Engineer: The target is tRNA-intron lyase from unclassified Candidatus Bathyarchaeota.

Target sequence: MSELPVATLTREGAVISGRDLESLNSRGYGTKSNGKLILAPYEVLFLAEKGMVEVRKRTGEKLTFQDLLQYFRRYNRDVWVKFLIYRDLRNRGYVVREGFGLGVDFRLYDRGDYGKEPAKNIVFGILEGKPISIKELSEILRKVQNLKKKLILAVVDRRGEVVYYSLSKLSLGEVIESAEV

Starting minibinder: MTLDLDRVRARLAAEGLELLDIGYEVRPLDGSGRPVSDLRDRPASDPAAALAVLEHDDGPPPADRVRYFLFILRDRAGRLRNFFVREDEAAR

Predicted complex (target, then binder):
């Protein structure tokens, strides 16, 4: 049957050339640039795990999922957490795009909106049981609200399962003010 | 059988914690018994309803799904804390 698209490993992820890139890009994978499709590390991991692409070094050596994870972890300690959240959201049928560099964050497109409507939500990942400064979180929320979006926390547990919480339900301003010295 | 947020808040306050909210999510299980991601089964988020499920739900969850609860707390150091409870683990 048809061969899998081949992605060439880069430090920043992977690159696909050729006709297959349009099928992937229309489903919200990668960023088109100069006739190529540029995949982020978590996209590479997801597509490889799903058997939707084959990943190779420039030398032609085929890479396994474990090879890819080990390679990307050298340059990005958050790649596993990002992948877990990315995979969970994709498996729920959402299109997921890189966020705004706030941390482990993604733009989340409602079903049917990709290509038609802007993303309405930012997903921000944290680990179960790890505290986060409310002042830091409030600054993130303010940035997200300035973009006219809502902030969703993605909490990753020890099993790699992800639970979501809409941060718009909290009154962080009141919480911050009550924590004065 | 009464859901009592005031009692829960008092218990947490004794430990320096303020309950901000309880998140609640239901996930279906696949054919191998693993939770899958399906937002169609998400209940409305409501701390009172979530506590009622934890304290007063007399039956196990349906065999084809599992329920998760996420407690959102503030500590005395001005940090957001969380813990989440998978219903079948809470019974164990």

Analyst: Every structure and binding outcome here is computed, not measured in an experiment.

Engineer: What does Phe84→Ile do in the binder's third strand?

Analyst: Predicted affinity increases greatly, making this the best design so far. Phenylalanine lies against target Glu128, Asp157 and Val163. Isoleucine keeps those contacts, adds target Val155 and forms a backbone hydrogen bond to Glu128. The binder shifts, so the smaller, branched side chain may let the strand settle more snugly.

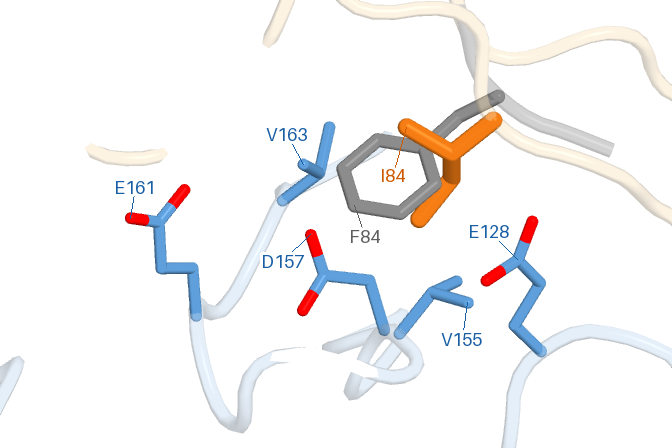
Phe84→Ile beside target Glu128, Val155, Asp157 and Val163, with the old side chain gray, the new one orange and target residues blue. Throughout, dashed lines are the polar contacts of just the one model drawn; the text follows the consensus of the predictions, so the two can differ.

Engineer: Keeping Ile84, what about Arg27→Met in the first strand?

Analyst: That mutant is predicted to bind more weakly. Although close to the positive target Arg92, arginine forms a salt bridge with target Asp88 and a hydrogen bond to the Val162 backbone. Methionine makes neither, and binder Glu25 loses its salt bridge to Arg92, so this polar network probably matters.

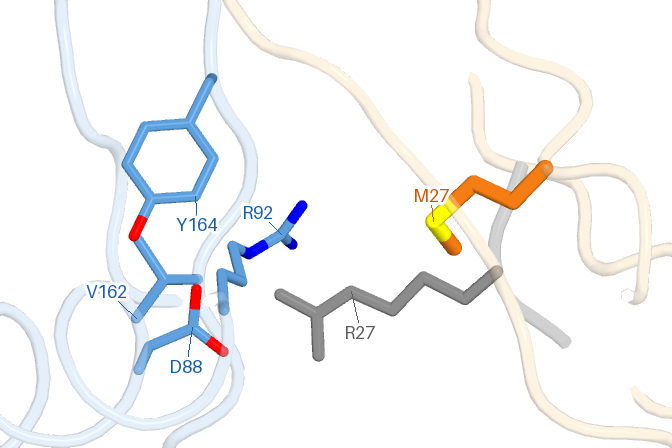
Arg27→Met near target Asp88, Arg92 and Val162.

Engineer: And Leu80→Val in the third strand?

Analyst: Predicted affinity decreases. Valine preserves backbone pairing with target Ile132 but touches Leu137 instead of Ile134. Binder Gly78 also loses its backbone bond to Ile134, suggesting that leucine's reach helps keep the strand seated.

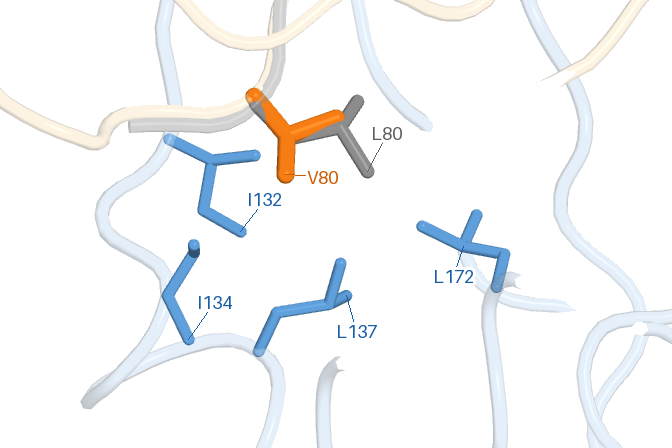
Leu80→Val among target Ile132, Ile134 and Leu137.

Engineer: How does Gly23→Met/Pro43→Ile fare?

Analyst: It is predicted to bind far more weakly, with no reliable bound arrangement. Gly23, in the binder's first strand, only grazes target Tyr165, and loop residue Pro43 has no consistent contact at this stage. Methionine might crowd the interface, but the two effects cannot be separated.

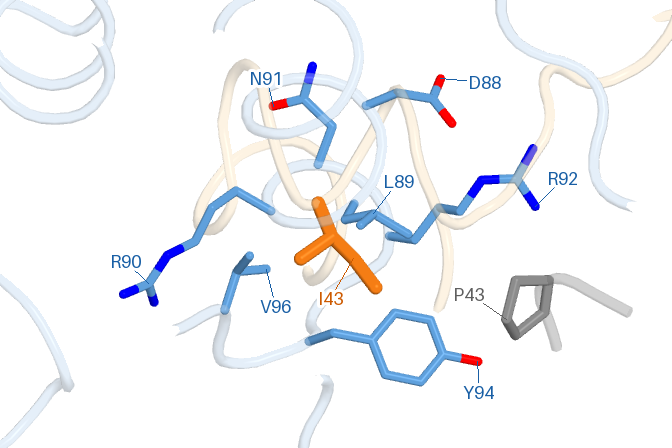
Pro43→Ile laid onto the earlier pose, near target Leu89, Arg92 and Tyr94.

Engineer: What about Ile72→Tyr in the second strand?

Analyst: Predicted affinity drops sharply. Isoleucine rests against target Tyr165, whereas the mutant cannot be placed with confidence. The larger ring may not fit there.

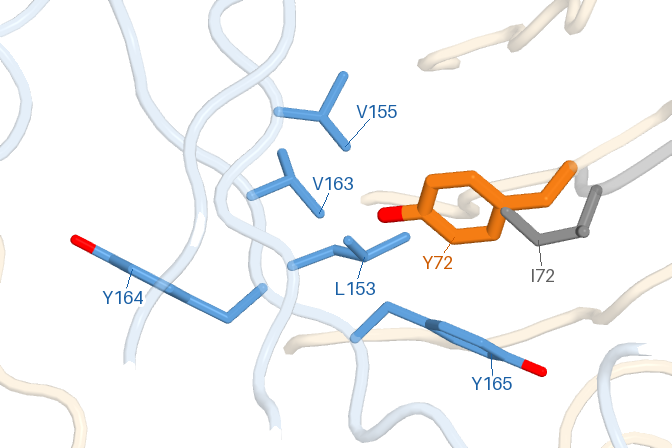
Ile72→Tyr overlaid on the earlier pose, near target Leu153, Val155 and Tyr165.

Engineer: And Tyr68→His, on the same strand?

Analyst: Predicted binding is about the same, and tyrosine stays. Both rings hydrogen-bond to target Glu161 and touch Val163, so histidine appears to fill the same role.

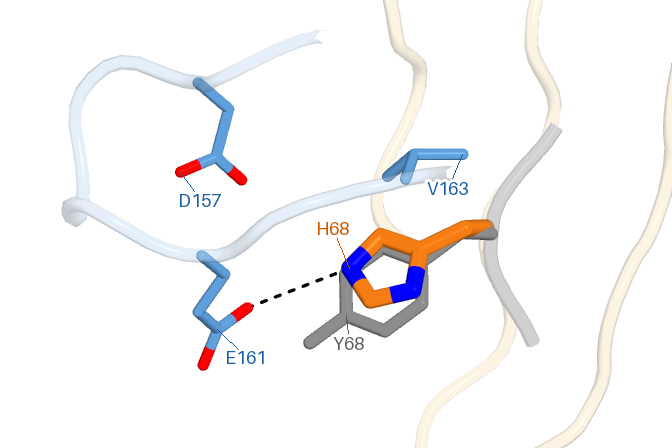
Tyr68→His beside target Glu161 and Val163.

Engineer: What happens with Asn82→Val in the third strand?

Analyst: There is little change in predicted affinity, so asparagine remains. Backbone pairing with target Gly129 survives. Asparagine's additional hydrogen bond to Gly129 and its contact with target Glu128 give way to nonpolar contacts with Ile126 and Val155, perhaps an even trade.

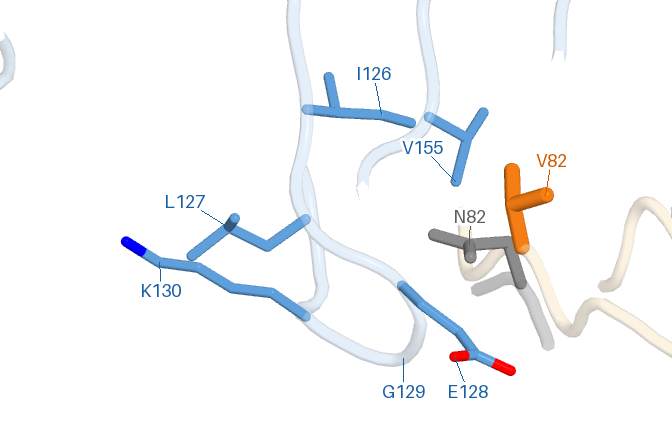
Asn82→Val near target Ile126, Glu128, Gly129 and Val155.

Engineer: What does Leu39→Pro do in the long loop?

Analyst: This mutant is predicted to bind more tightly and becomes the best design so far. Leucine's contact with target Arg92 is replaced by a backbone hydrogen bond to Arg111. Nearby, binder Ser37 engages target Asp88 and Asn91, and the backbone of binder Arg42 bonds to Arg92. Proline restricts backbone motion, which may hold the loop in a suitable shape.

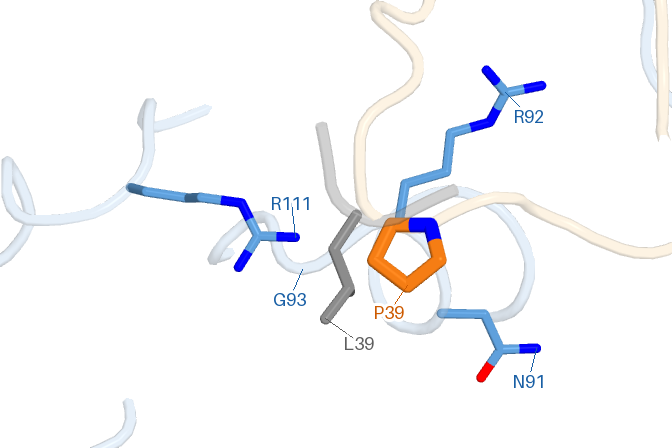
Leu39→Pro near target Asn91, Arg92 and Arg111.

Engineer: From there, what about Pro39→Gly?

Analyst: Predicted affinity falls. Glycine keeps the backbone bond to target Arg111, so contacts don't explain the loss. Its flexibility may make the loop costlier to order.

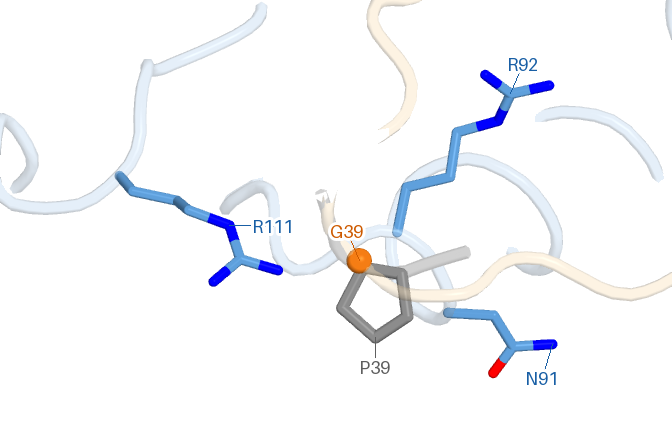
Pro39→Gly near target Asn91, Arg92 and Arg111.

Engineer: And Pro39→Tyr?

Analyst: It too is predicted to bind more weakly. Tyrosine merely brushes target Arg92 and lacks the Arg111 bond, while binder Arg42 and Pro43 lose contacts. Across these variants, loop shape seems to count for more than side-chain bulk, and proline stays.

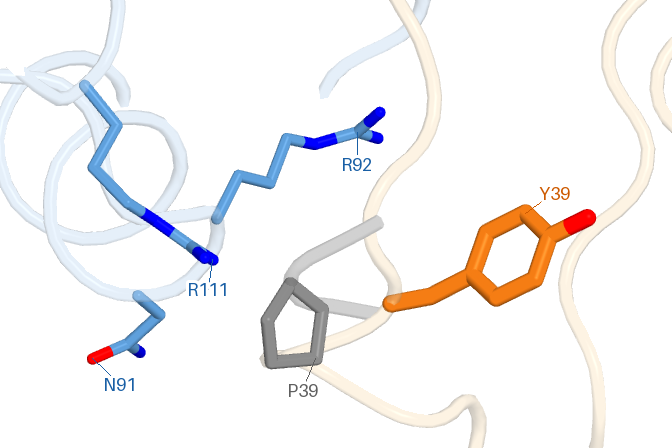
Pro39→Tyr near target Asn91, Arg92 and Arg111.

Engineer: How about Phe83→Tyr in the third strand?

Analyst: Weaker binding is predicted. Phenylalanine hardly reaches target Glu128, while tyrosine lies against Gly129. However, binder Pro39 and Asp41 lose backbone bonds to target Arg111 and Tyr94. Those losses may outweigh the gain, though how an added hydroxyl would cause them is unclear.

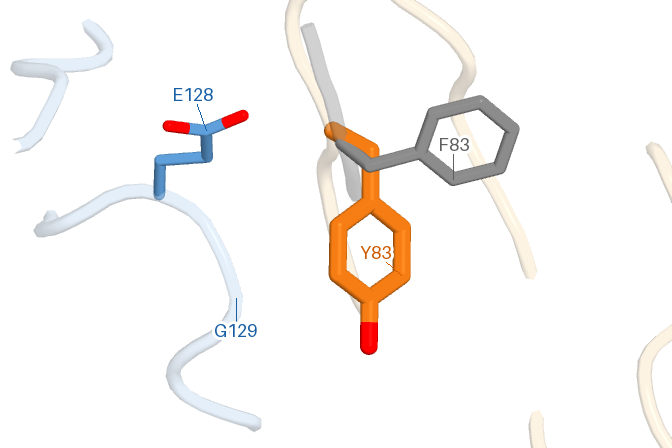
Phe83→Tyr beside target Glu128 and Gly129.

Engineer: What comes of Arg27→Glu/Ile72→Thr?

Analyst: Predicted affinity decreases steeply, and no dependable complex emerges. Glutamate could repel target Asp88, arginine's former partner, and threonine offers target Tyr165 less nonpolar surface than isoleucine. Either or both could be responsible.

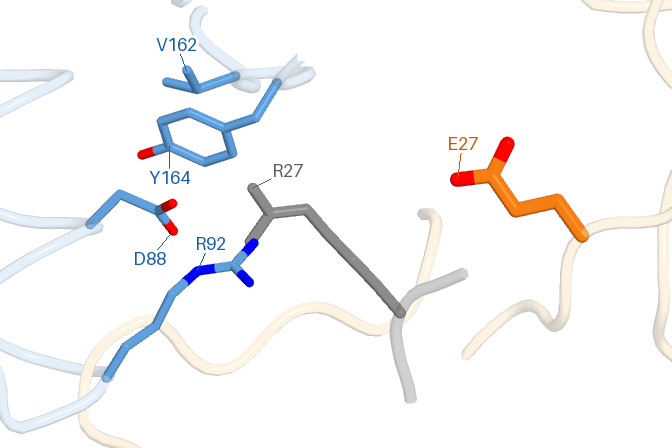
Arg27→Glu superimposed on the earlier pose, near target Asp88, Arg92 and Val162.

Engineer: And Asp41→Ala/Leu51→Arg?

Analyst: The pair is predicted to bind more tightly and carries forward as the best design so far. In the loop, residue 41's backbone bond moves from target Tyr94 to Arg92, and binder Ala44 gains contact with target Tyr164 and Tyr165. Position 51, in the binder's second helix, has no lasting target contact before or after. The loop may sit better, but neither mutation can be credited alone.

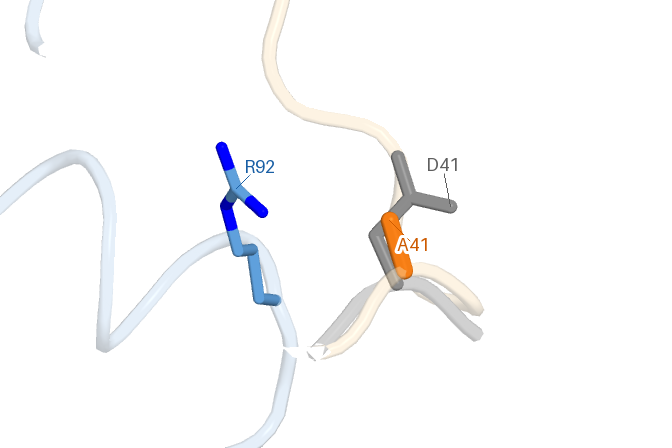
Asp41→Ala beside target Arg92.

Engineer: What does Tyr24→Phe/Pro35→Asp do to that design?

Analyst: It is predicted to bind much more weakly. In the first strand, residue 24 loses a faint contact with target Tyr164. In the loop, aspartate replaces proline against target Glu161, bringing negative charges together, and binder Tyr68 loses its hold on that glutamate. Repulsion is plausible, although its effect is not isolated.

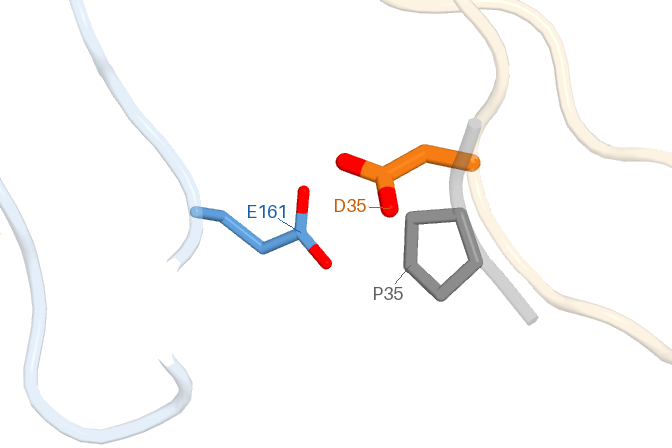
Pro35→Asp beside target Glu161.

Engineer: What about Pro43→Asp?

Analyst: Predicted affinity decreases. In this design, the loop proline nestles against target Leu89, Tyr94 and Tyr164. Aspartate finds no stable contact, probably because a charged group suits that largely nonpolar patch poorly.

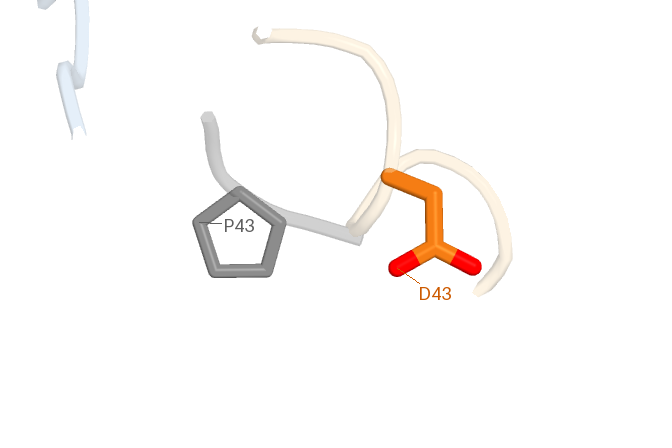
Pro43→Asp with the old binder laid onto the new pose and no target residue close enough to draw.

Engineer: And Arg81→Ile in the third strand?

Analyst: Predicted affinity is essentially unchanged, so arginine stays. Both residues touch target Pro131, and isoleucine adds Gly129, while binder Asn82 loses a hydrogen bond to that glycine. The positive charge seems dispensable.

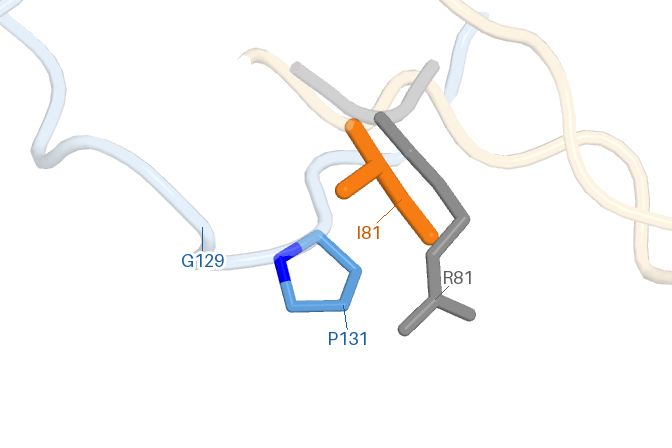
Arg81→Ile beside target Gly129 and Pro131.

Engineer: Which design is best overall?

Analyst: The one carrying Leu39→Pro/Asp41→Ala/Leu51→Arg/Phe84→Ile. It is predicted to bind far more tightly than the start, with a confidently modelled interface.

Its sequence: MTLDLDRVRARLAAEGLELLDIGYEVRPLDGSGRPVSDPRARPASDPAAARAVLEHDDGPPPADRVRYFLFILRDRAGRLRNFIVREDEAAR

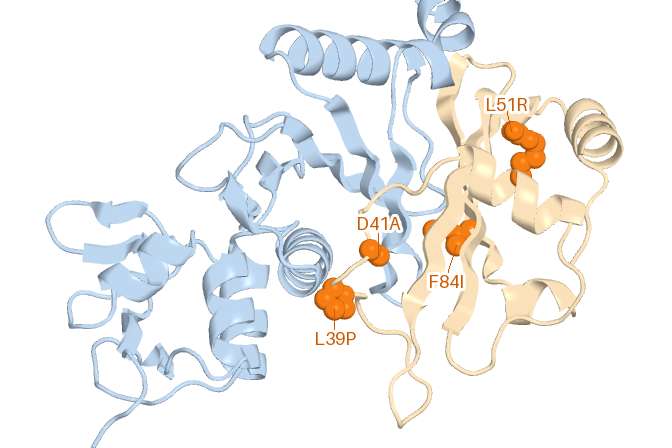
The final complex, with the target pale blue, the binder pale orange and side chains that differ from the start as orange spheres.

Engineer: What does this target want from a binder?

Analyst: The predictions favor a strand whose backbone pairs with target Gly129, Ile132 and Ile134, supported by well-sized nonpolar side chains: binder Ile84 against target Val155 and Val163, Leu80 against target Ile132, and Ile72 against target Tyr165. Polar anchors include binder Arg27 facing target Asp88, Glu25 facing target Arg92, and a hydrogen-bonding ring at 68 facing target Glu161. In the binder's loop, they favor proline at 39, probably for shape, and at 43 for nonpolar contact. Positions 81 and 82 tolerate isoleucine and valine, respectively.

They argue against tyrosine at binder positions 39, 72 or 83, shortening Leu80, removing Arg27's charge, and placing glycine at 39 or aspartate at 43. Less certainly, they also disfavor an acidic side chain beside target Glu161.